# Fitting a minibinder to thiamine diphosphokinase

The starting design is a 70-residue minibinder that sits along the edge of a β-sheet in its target, a thiamine diphosphokinase from Acetatifactor (possibly a single domain of the enzyme). All the structures and binding outcomes here come from computation, and none has been measured.

Target sequence: MLAAIREGINVGYSDFYLYCGTGGRIDHTIANLQALSFLSENGKQGFLVDNESIITAITNRKITFDSIQSGYVSVFSYSSKAEGVCLQGLKYELDKAVLTNTFPIGVSNEFIGKESSISVDNGILLIVFPRK

Starting binder: PDSVKVAISVDELDAVLENGTSEPVDEDDEELAEAIEEALGKPVYPIVTPDGRKILVIRLSDDDLFDFLN

Co-folded model of the target and the binder:
């Protein structure tokens, strides 16, 4: 999988959608999260698509969601520390907060029917949101 | 500018994948996708959005992810 991603990057692909088949496993999920982190650190964007959810990673950047997005959203630090974390337009907002990968404080946030964004100044965030 | 935006909705992507049809892409991109699919042993779908963004869709199985980490 990573070798295929490297080839796509070399040819100019920017967005990668990794569809998990039925019967996904936890150890494979962890490996997929590493692939998302790799893509994010190379200025690309990966999306791990499951039956119910999408997982994406951002490094030192901002992701925005349209106002039609609904449901729960969870934000995790994938790096040991994530600094300057901002959550805007969600039920629970953060302004330049610090997250760590040893204490999950961003779980079960909610889209509230308006444009929203999640950003980090320094670090890697994993974001889990509904597939719809 | 620094924001990430989804190039295609997942619903649209699902429809393309389920019907087995995709938008036309360059022969070079099709050959690359076929080469990646052959090497990976997984279906690979190249998609080009109207604004010229290239999207690579890969359907994974649980076991093959560990063989490609390096």
């Amino acid at each position: 999988m990573l070798a295929a991603i490297r080839e796509g990057i070399n040819v100019g692909y920017s967005d990668f959608y990794l569809y998990c088949g039925t019967g996904g496993r936890i150890d494979h999920t962890i490996a997929n999260l590493q692939a998302l982190s790799f893509l994010s650190e190379n200025g690309k964007q990966g999306f791990l698509v499951d039956n119910e959810s999408i997982i994406t990673a951002i490094t030192n950047r901002k992701i925005t969601f349209d106002s039609i997005q609904s449901g729960y959203v969870s934000v995790f630090s994938y790096s040991s520390k994530a600094e300057g974390v901002c959550l805007q337009g969600l039920k629970y907002e953060l302004d330049k907060a610090v997250l760590t990968n040893t204490f999950p404080i961003g779980v079960s946030n909610e889209f509230i029917g308006k444009e929203s964004s999640i950003s980090v100044d320094n670090g890697i965030l994993l974001i889990v949101f509904p597939r719809k | 500018p620094d924001s990430v935006k989804v190039a295609i909705s997942v619903d649209e992507l699902d429809a393309v994948l389920e019907n087995g049809t995709s938008e036309p892409v360059d022969e070079d991109d099709e050959e690359l996708a076929e080469a990646i699919e052959e090497a990976l042993g997984k279906p690979v779908y190249p998609i080009v959005t109207p604004d010229g963004r290239k999207i690579l869709v890969i359907r994974l199985s649980d076991d093959d992810l560990f063989d490609f980490l390096n």

The binder's strand 2 pairs with a target strand, with Leu56, Ile58 and the following loop residue Leu60 making backbone hydrogen bonds along target Asp15, Tyr17 and Tyr19. Helix 1 covers target Tyr17 and Tyr19 and reaches Arg131, while helix 2 rests on target Ala4, Glu7 and Val11. The N-terminal loop runs beside target Lys62 and Thr64, and helix 3 lies near target His28.

Each step makes substitutions in the parent, the best design up to that point. Residues belong to the binder unless marked as the target's.

## Helix 3 and the N-terminal loop

Step 1 is Phe66→Tyr, in helix 3, where the phenylalanine lies against target Asp27 and His28. For this variant, the predicted affinity holds roughly steady, and the parent stays. Tyrosine keeps the His28 contact and loses Asp27, while a few contacts appear elsewhere. The added hydroxyl finds no hydrogen-bond partner on the target, which may be why it offers no advantage.

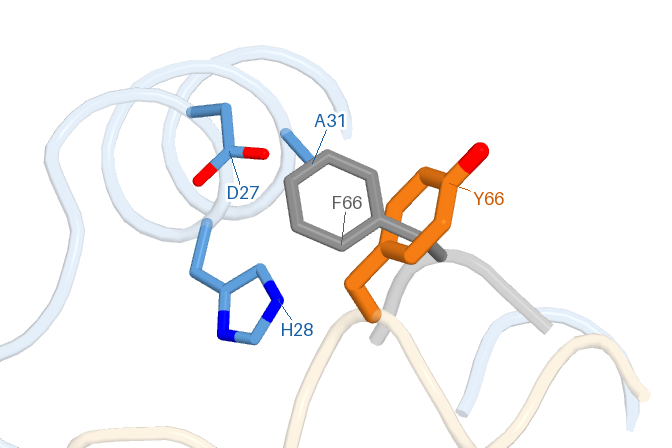
Phe66→Tyr beside target Asp27, His28 and Ala31, with the old side chain in gray, the new one in orange and the target's residues in blue. These views use one predicted model apiece and draw its polar contacts as dashes; the description keeps to bonds found in a majority of the models.

Step 2 is Val6→Met/Leu65→Val. Val6, in the N-terminal loop, only grazes target Tyr17 and Phe47, and Leu65 in helix 3 touches target Asn32. Checked in silico, the pair looks like an upgrade, and it becomes the parent. Met6 reaches target Tyr17, Phe47, Ile54 and Phe129, neighboring Ala7 and Ile8 engage Tyr17, and Val65 meets target His28. A long, flexible, nonpolar side chain plausibly fills this aromatic patch better than a short one, though the two substitutions are not tested apart.

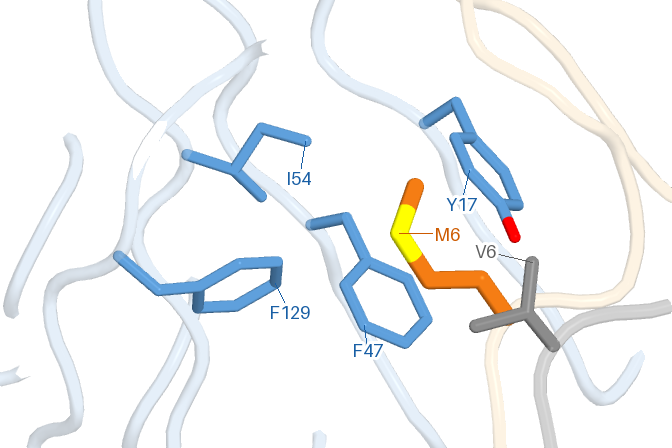
Val6→Met with target Tyr17, Phe47, Ile54 and Phe129.

## Helix 1, strand 2 and the N-terminus

Step 3 is Val10→Thr/Asp29→Glu. Val10 in helix 1 leans on target Arg131, and Asp29 in helix 2 brushes target Tyr13. Versus the parent, this variant is predicted to bind about equally well, so it is not kept. Thr10 retains the Arg131 contact and adds a hydrogen bond to its backbone, while Glu29 remains marginal. Threonine has nearly valine's shape, and its new bond may just repay the cost of taking a hydroxyl out of water.

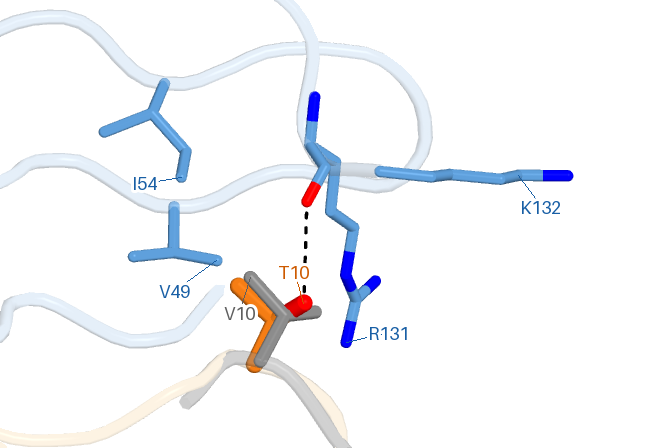
Val10→Thr with target Val49, Ile54, Arg131 and Lys132.

Step 4, Val10→Trp/Leu56→Phe, changes the same valine beside target Arg131, along with a strand 2 leucine that touches target Tyr13 and Phe16 and bonds to the backbone of Asp15 and Tyr17. Put simply, the pair is expected to make the binder stick far less tightly, and it is dropped. The complex has no reliable modelled arrangement, so there are no new contacts to read. Either large ring might crowd a close-fitting site.

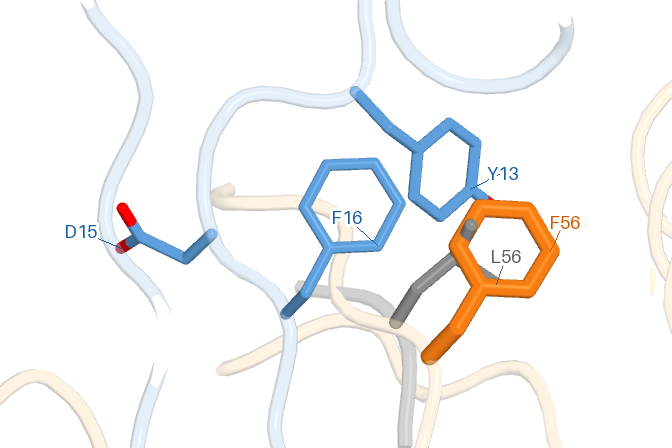
Leu56→Phe with target Tyr13, Asp15 and Phe16.

Step 5 is Pro1→Gln/Asp28→Arg, at the N-terminus and in helix 2, where neither residue has a lasting hold on the target. Taking on both brings a predicted improvement in binding, and this design is the new parent. Gln1 lies against target Asn60 and Arg61 and hydrogen-bonds to the backbone of target Val120, while Asp2 gains a salt bridge to Arg61. A more flexible, polar tip may help the loop settle. Arg28 stays clear of the target, but an indirect effect of its charge cannot be excluded.

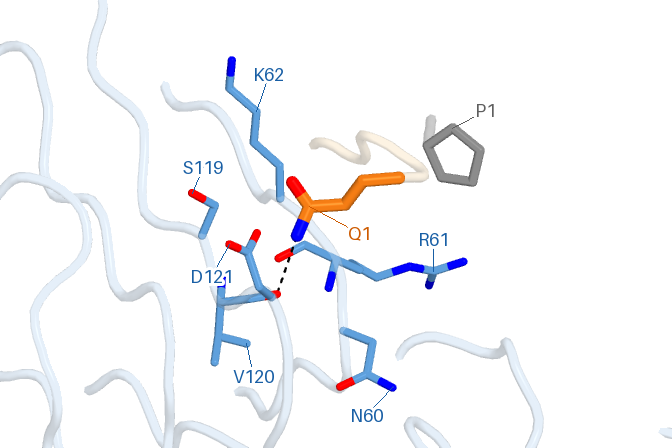
Pro1→Gln with target Asn60, Arg61, Lys62, Ser119, Val120 and Asp121.

## Around target Met1 and Tyr13

Step 6 is Ser9→Asp/Leu17→Glu/Leu32→Lys/Leu40→Tyr. Ser9, just before helix 1, has no stable target contact, and Leu17 in that helix touches target Tyr19. In helix 2, Leu32 meets target Val11 and Leu40 meets target Met1. For this variant, the computed affinity declines sharply, and the parent stands.

Asp9 stays free, Glu17 still meets Tyr19, Lys32 adds target Tyr13 and Tyr40 adds target Ala4. Farther away, Asp2 loses its salt bridge. Placing charges where leucines covered nonpolar surface is a likely cost, although no single substitution can be blamed.

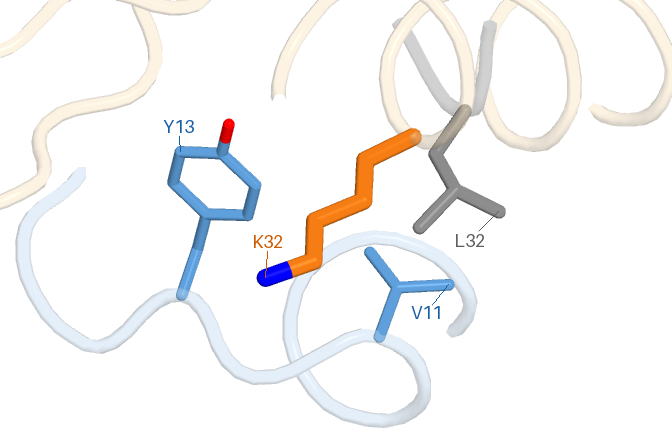
Leu32→Lys with target Val11 and Tyr13.

Step 7 is Leu56→Gly/Leu60→Tyr. Both leucines help pair the strands, with the side chain of Leu56 against target Tyr13 and Phe16 and that of Leu60 against target Met1. In silico this looks like a major downgrade, and it is discarded. No dependable binding geometry emerges. Glycine removes packing and tends to weaken β-strands, while tyrosine may be too large at position 60. Either could unsettle the pairing.

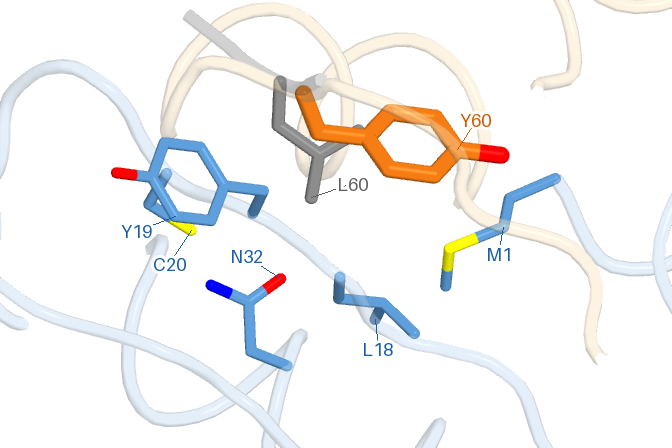
Leu60→Tyr with target Met1, Leu18, Tyr19, Cys20 and Asn32.

Step 8 is Pro46→Leu, in strand 1, where the proline makes only faint contact with target Tyr13. Against the parent, it is predicted to bind worse and is set aside. Leucine does press more fully on Tyr13, but Ile8 loses its backbone hydrogen bond to target Tyr17, and Gln1 and Val10 each give up a contact. Proline's rigidity may help hold the binder in shape, which could matter more than extra local packing.

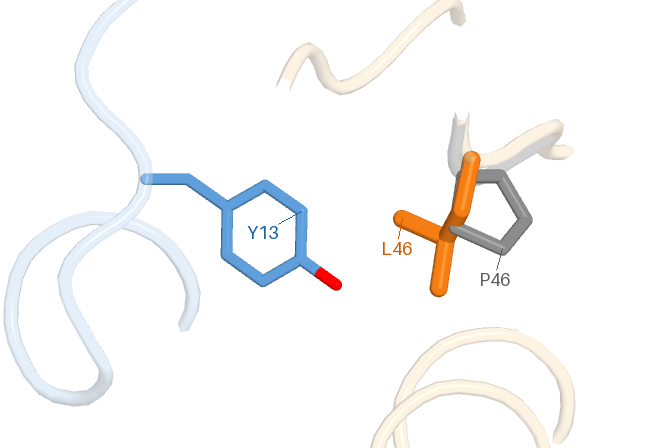
Pro46→Leu next to target Tyr13.

## Along target Tyr17 and Tyr19

Step 9 is Ser3→Val/Ala7→Pro/Arg59→Val/Asp67→Arg. In the N-terminal loop, Ser3 touches target Lys62 and Ala7 skims target Asp15 and Tyr17. Arg59 in strand 2 grazes target Tyr19, and Asp67 in helix 3 has no persistent partner on the target. Together, the substitutions make the modelled binder stick more tightly, and all four carry forward.

Pro7 now nestles against target Asp15, Tyr17 and Phe47. Val3 and Val59 touch the target only lightly, and Arg67 stays free. Proline packs well against aromatic rings and stiffens a loop, and valine suits a strand, so both are plausible contributors to a gain that belongs to the whole set.

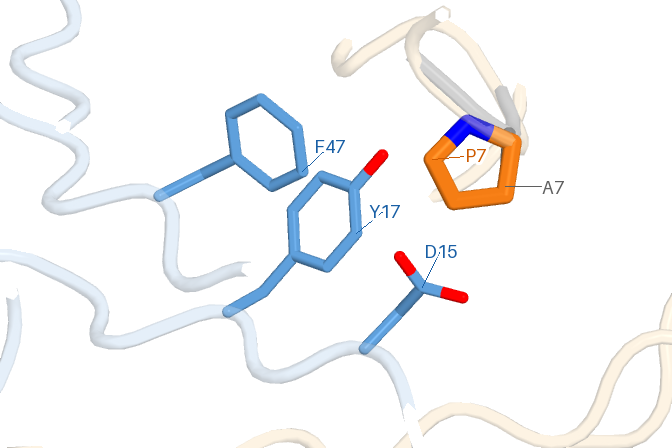
Ala7→Pro with target Asp15, Tyr17 and Phe47.

Step 10 is Asp14→Pro. This helix 1 aspartate hydrogen-bonds to target Tyr19 and forms a salt bridge with target Arg131. Were the binder to take on proline here, the predicted result would be a large loss of binding, so the parent is kept. Both interactions vanish, and Val10 shifts from target Ile54 toward Tyr17 and Tyr19. The missing carboxylate probably matters, and proline, with no backbone NH to donate, may also distort the helix.

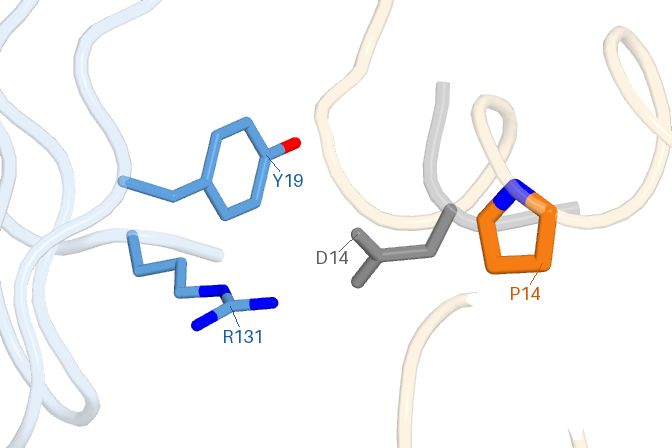
Asp14→Pro with target Tyr19 and Arg131.

Step 11 is Asp64→Val, in helix 3, where the aspartate sits against target Cys20. The predicted affinity improves, and this variant takes over as parent. Val64 has no sustained contact with the target, but Leu17 and Val59 now rest on target Tyr19. The benefit therefore seems indirect, perhaps because removing a charge that had no salt bridge to the target lets the nearby surfaces close up.

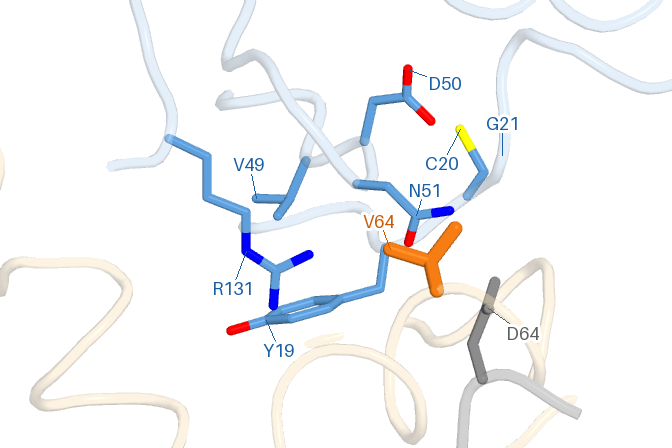
Asp64→Val, with the old binder laid onto the new pose, near target Tyr19, Cys20, Gly21, Asn51 and Arg131.

Step 12 revisits strand 1 with Pro46→Leu/Ile55→Val. Pro46 is at the fringe of target Tyr13, and Ile55 in strand 2 lies on target Asp15 and Tyr17. The computation points to a steep downgrade, and neither substitution is kept. Leu46 again meets Tyr13 and Val55 keeps both partners, but Val10 leaves target Val49 and Ile54, and Lys5 loses a salt bridge to target Asp66. The smaller valine may add to the cost seen for Leu46 alone, though the parent has changed since then.

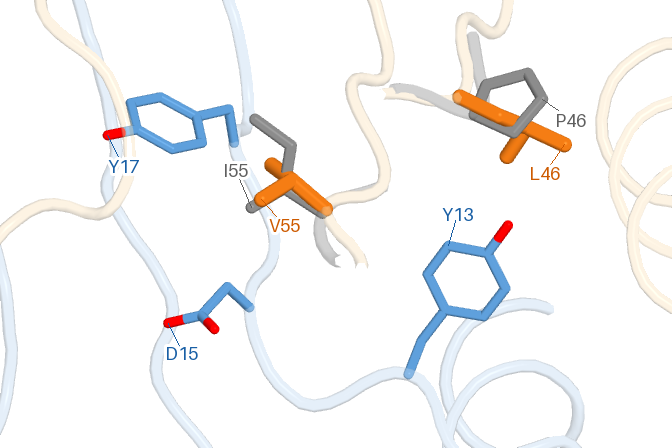
Ile55→Val and Pro46→Leu with target Tyr13, Asp15 and Tyr17.

## The loop after strand 2

Step 13 is Ile8→Leu/Leu60→Phe. Ile8, in the N-terminal loop, lies on target Tyr17 and hydrogen-bonds to it through the backbone. Leu60 touches target Met1 and Cys20 and bonds to the backbone of Tyr19. Versus the parent, the pair is predicted to bind far worse, and it is dropped. Leu8 nearly lets go of Tyr17, while Phe60 keeps leucine's contacts and adds target Leu18. Altered branching at position 8 may loosen the loop, and the ring at 60 may be a tight fit.

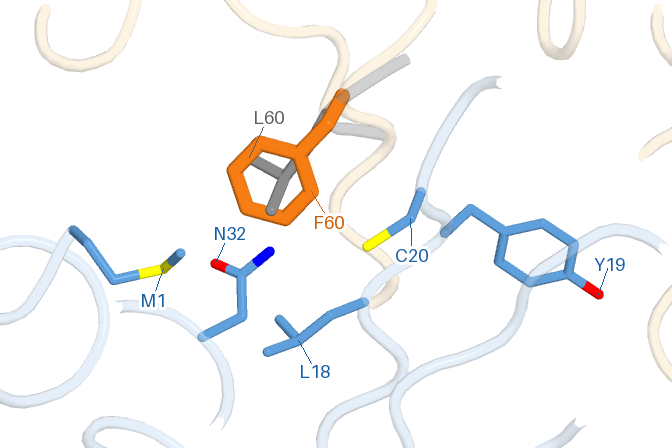
Leu60→Phe, from the variant with Ile8→Leu, among target Met1, Leu18, Tyr19, Cys20 and Asn32.

Step 14 is Asp14→Glu/Leu60→Phe, changing the aspartate that links target Tyr19 and Arg131 and the leucine beside target Met1 and Cys20. This binder is expected to stick much less tightly, and the parent remains. Glu14 preserves the hydrogen bond and salt bridge, and Phe60 again adds target Leu18, but Leu17 and Val57 lose target Tyr19. Either larger side chain could be nudging the binder off that tyrosine.

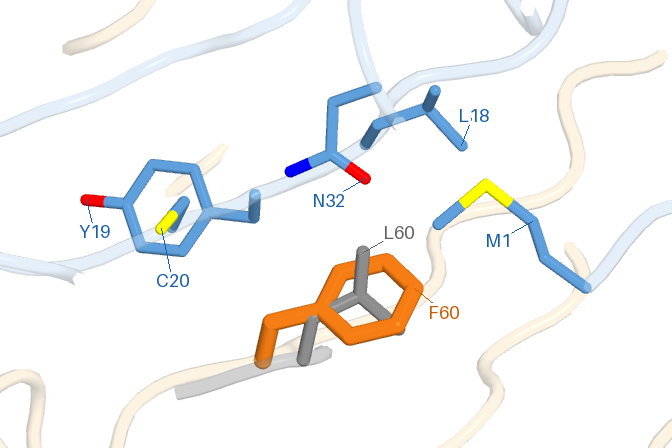
Leu60→Phe, from the variant with Asp14→Glu, among target Met1, Leu18, Tyr19, Cys20 and Asn32.

Step 15 is Asp2→Glu/Leu60→Phe. Asp2, in the N-terminal loop, forms a salt bridge with target Arg61 and a backbone bond with target Lys62, and Leu60 again starts against target Met1 and Cys20. The modelled result is a large loss of binding, so the pair is left behind. Glu2 keeps both interactions, Phe60 reaches target Leu18, and Leu17 again slips off target Tyr19. The contacts alone hardly explain so large a drop. Phe60 is never tested by itself, but every variant with a ring there fares much worse, which suggests limited room.

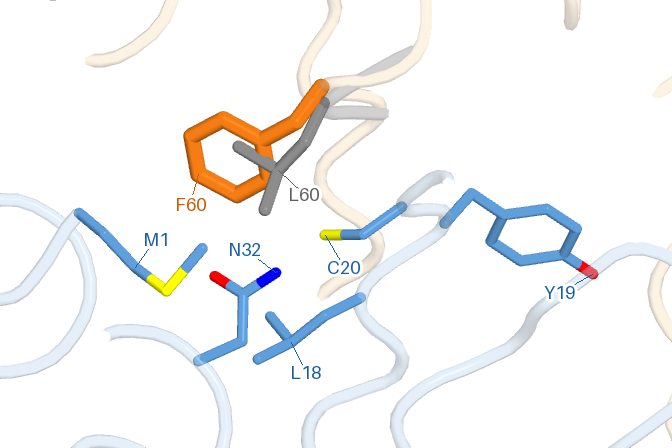
Leu60→Phe, from the variant with Asp2→Glu, among target Met1, Leu18, Tyr19, Cys20 and Asn32.

Step 16 is Val10→Leu/Ser61→Asp. Val10 in helix 1 sits among target Val49, Ile54 and Arg131, and Ser61, in the loop after strand 2, skims target Tyr19, Cys20 and Gly21. The predicted affinity falls steeply, and the parent is retained. The complex cannot be modelled with confidence. A size limit at position 10 would fit the results with threonine, tryptophan and leucine, but the new charge at 61 could also be responsible.

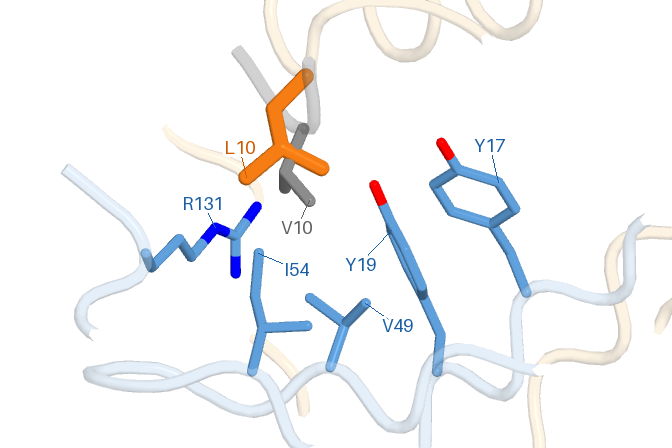
Val10→Leu with target Tyr17, Tyr19, Val49, Ile54 and Arg131.

## What the predictions favor

The best design is the one from step 11, which carries Pro1→Gln/Ser3→Val/Val6→Met/Ala7→Pro/Asp28→Arg/Arg59→Val/Asp64→Val/Leu65→Val/Asp67→Arg. It is predicted to bind far better than the starting design, with a confidently modelled interface.

Final binder: QDVVKMPISVDELDAVLENGTSEPVDERDEELAEAIEEALGKPVYPIVTPDGRKILVIVLSDDVVFRFLN

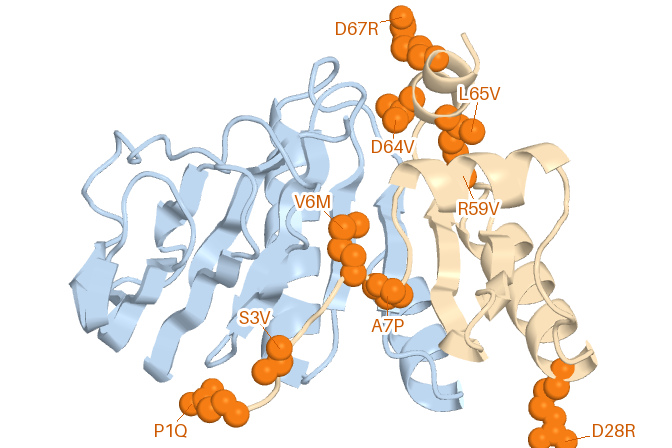
The whole final complex, with the target in pale blue, the binder in pale orange and the side chains that differ from the start as orange spheres.

The predictions favor a binder that extends the target's sheet through the backbone of Leu56, Ile58 and Leu60 and covers target Tyr17 and Tyr19 with nonpolar side chains. Met6, Pro7 and Ile8 suit the aromatic patch around target Tyr17 and Phe47, while Leu13, Leu17, Val57 and Val59 cover Tyr19. A small, branched residue at position 10 fits beside target Val49 and Ile54. Charges are favored where they have partners: Asp14 with target Arg131, Asp2 with target Arg61, Lys5 with target Asp66 and Arg53 with target Asp15. At position 64, valine is preferred to aspartate.

The clearest things to avoid are proline at 14 and leucine in place of Pro46, each tested alone. Evidence from combined substitutions also argues against rings at 60, larger residues at 10, phenylalanine or glycine at 56, and charges at 17 and 32. On this target, the predictions reward side chains that fill open space while leaving the paired strands and the packing around Tyr17 and Tyr19 undisturbed.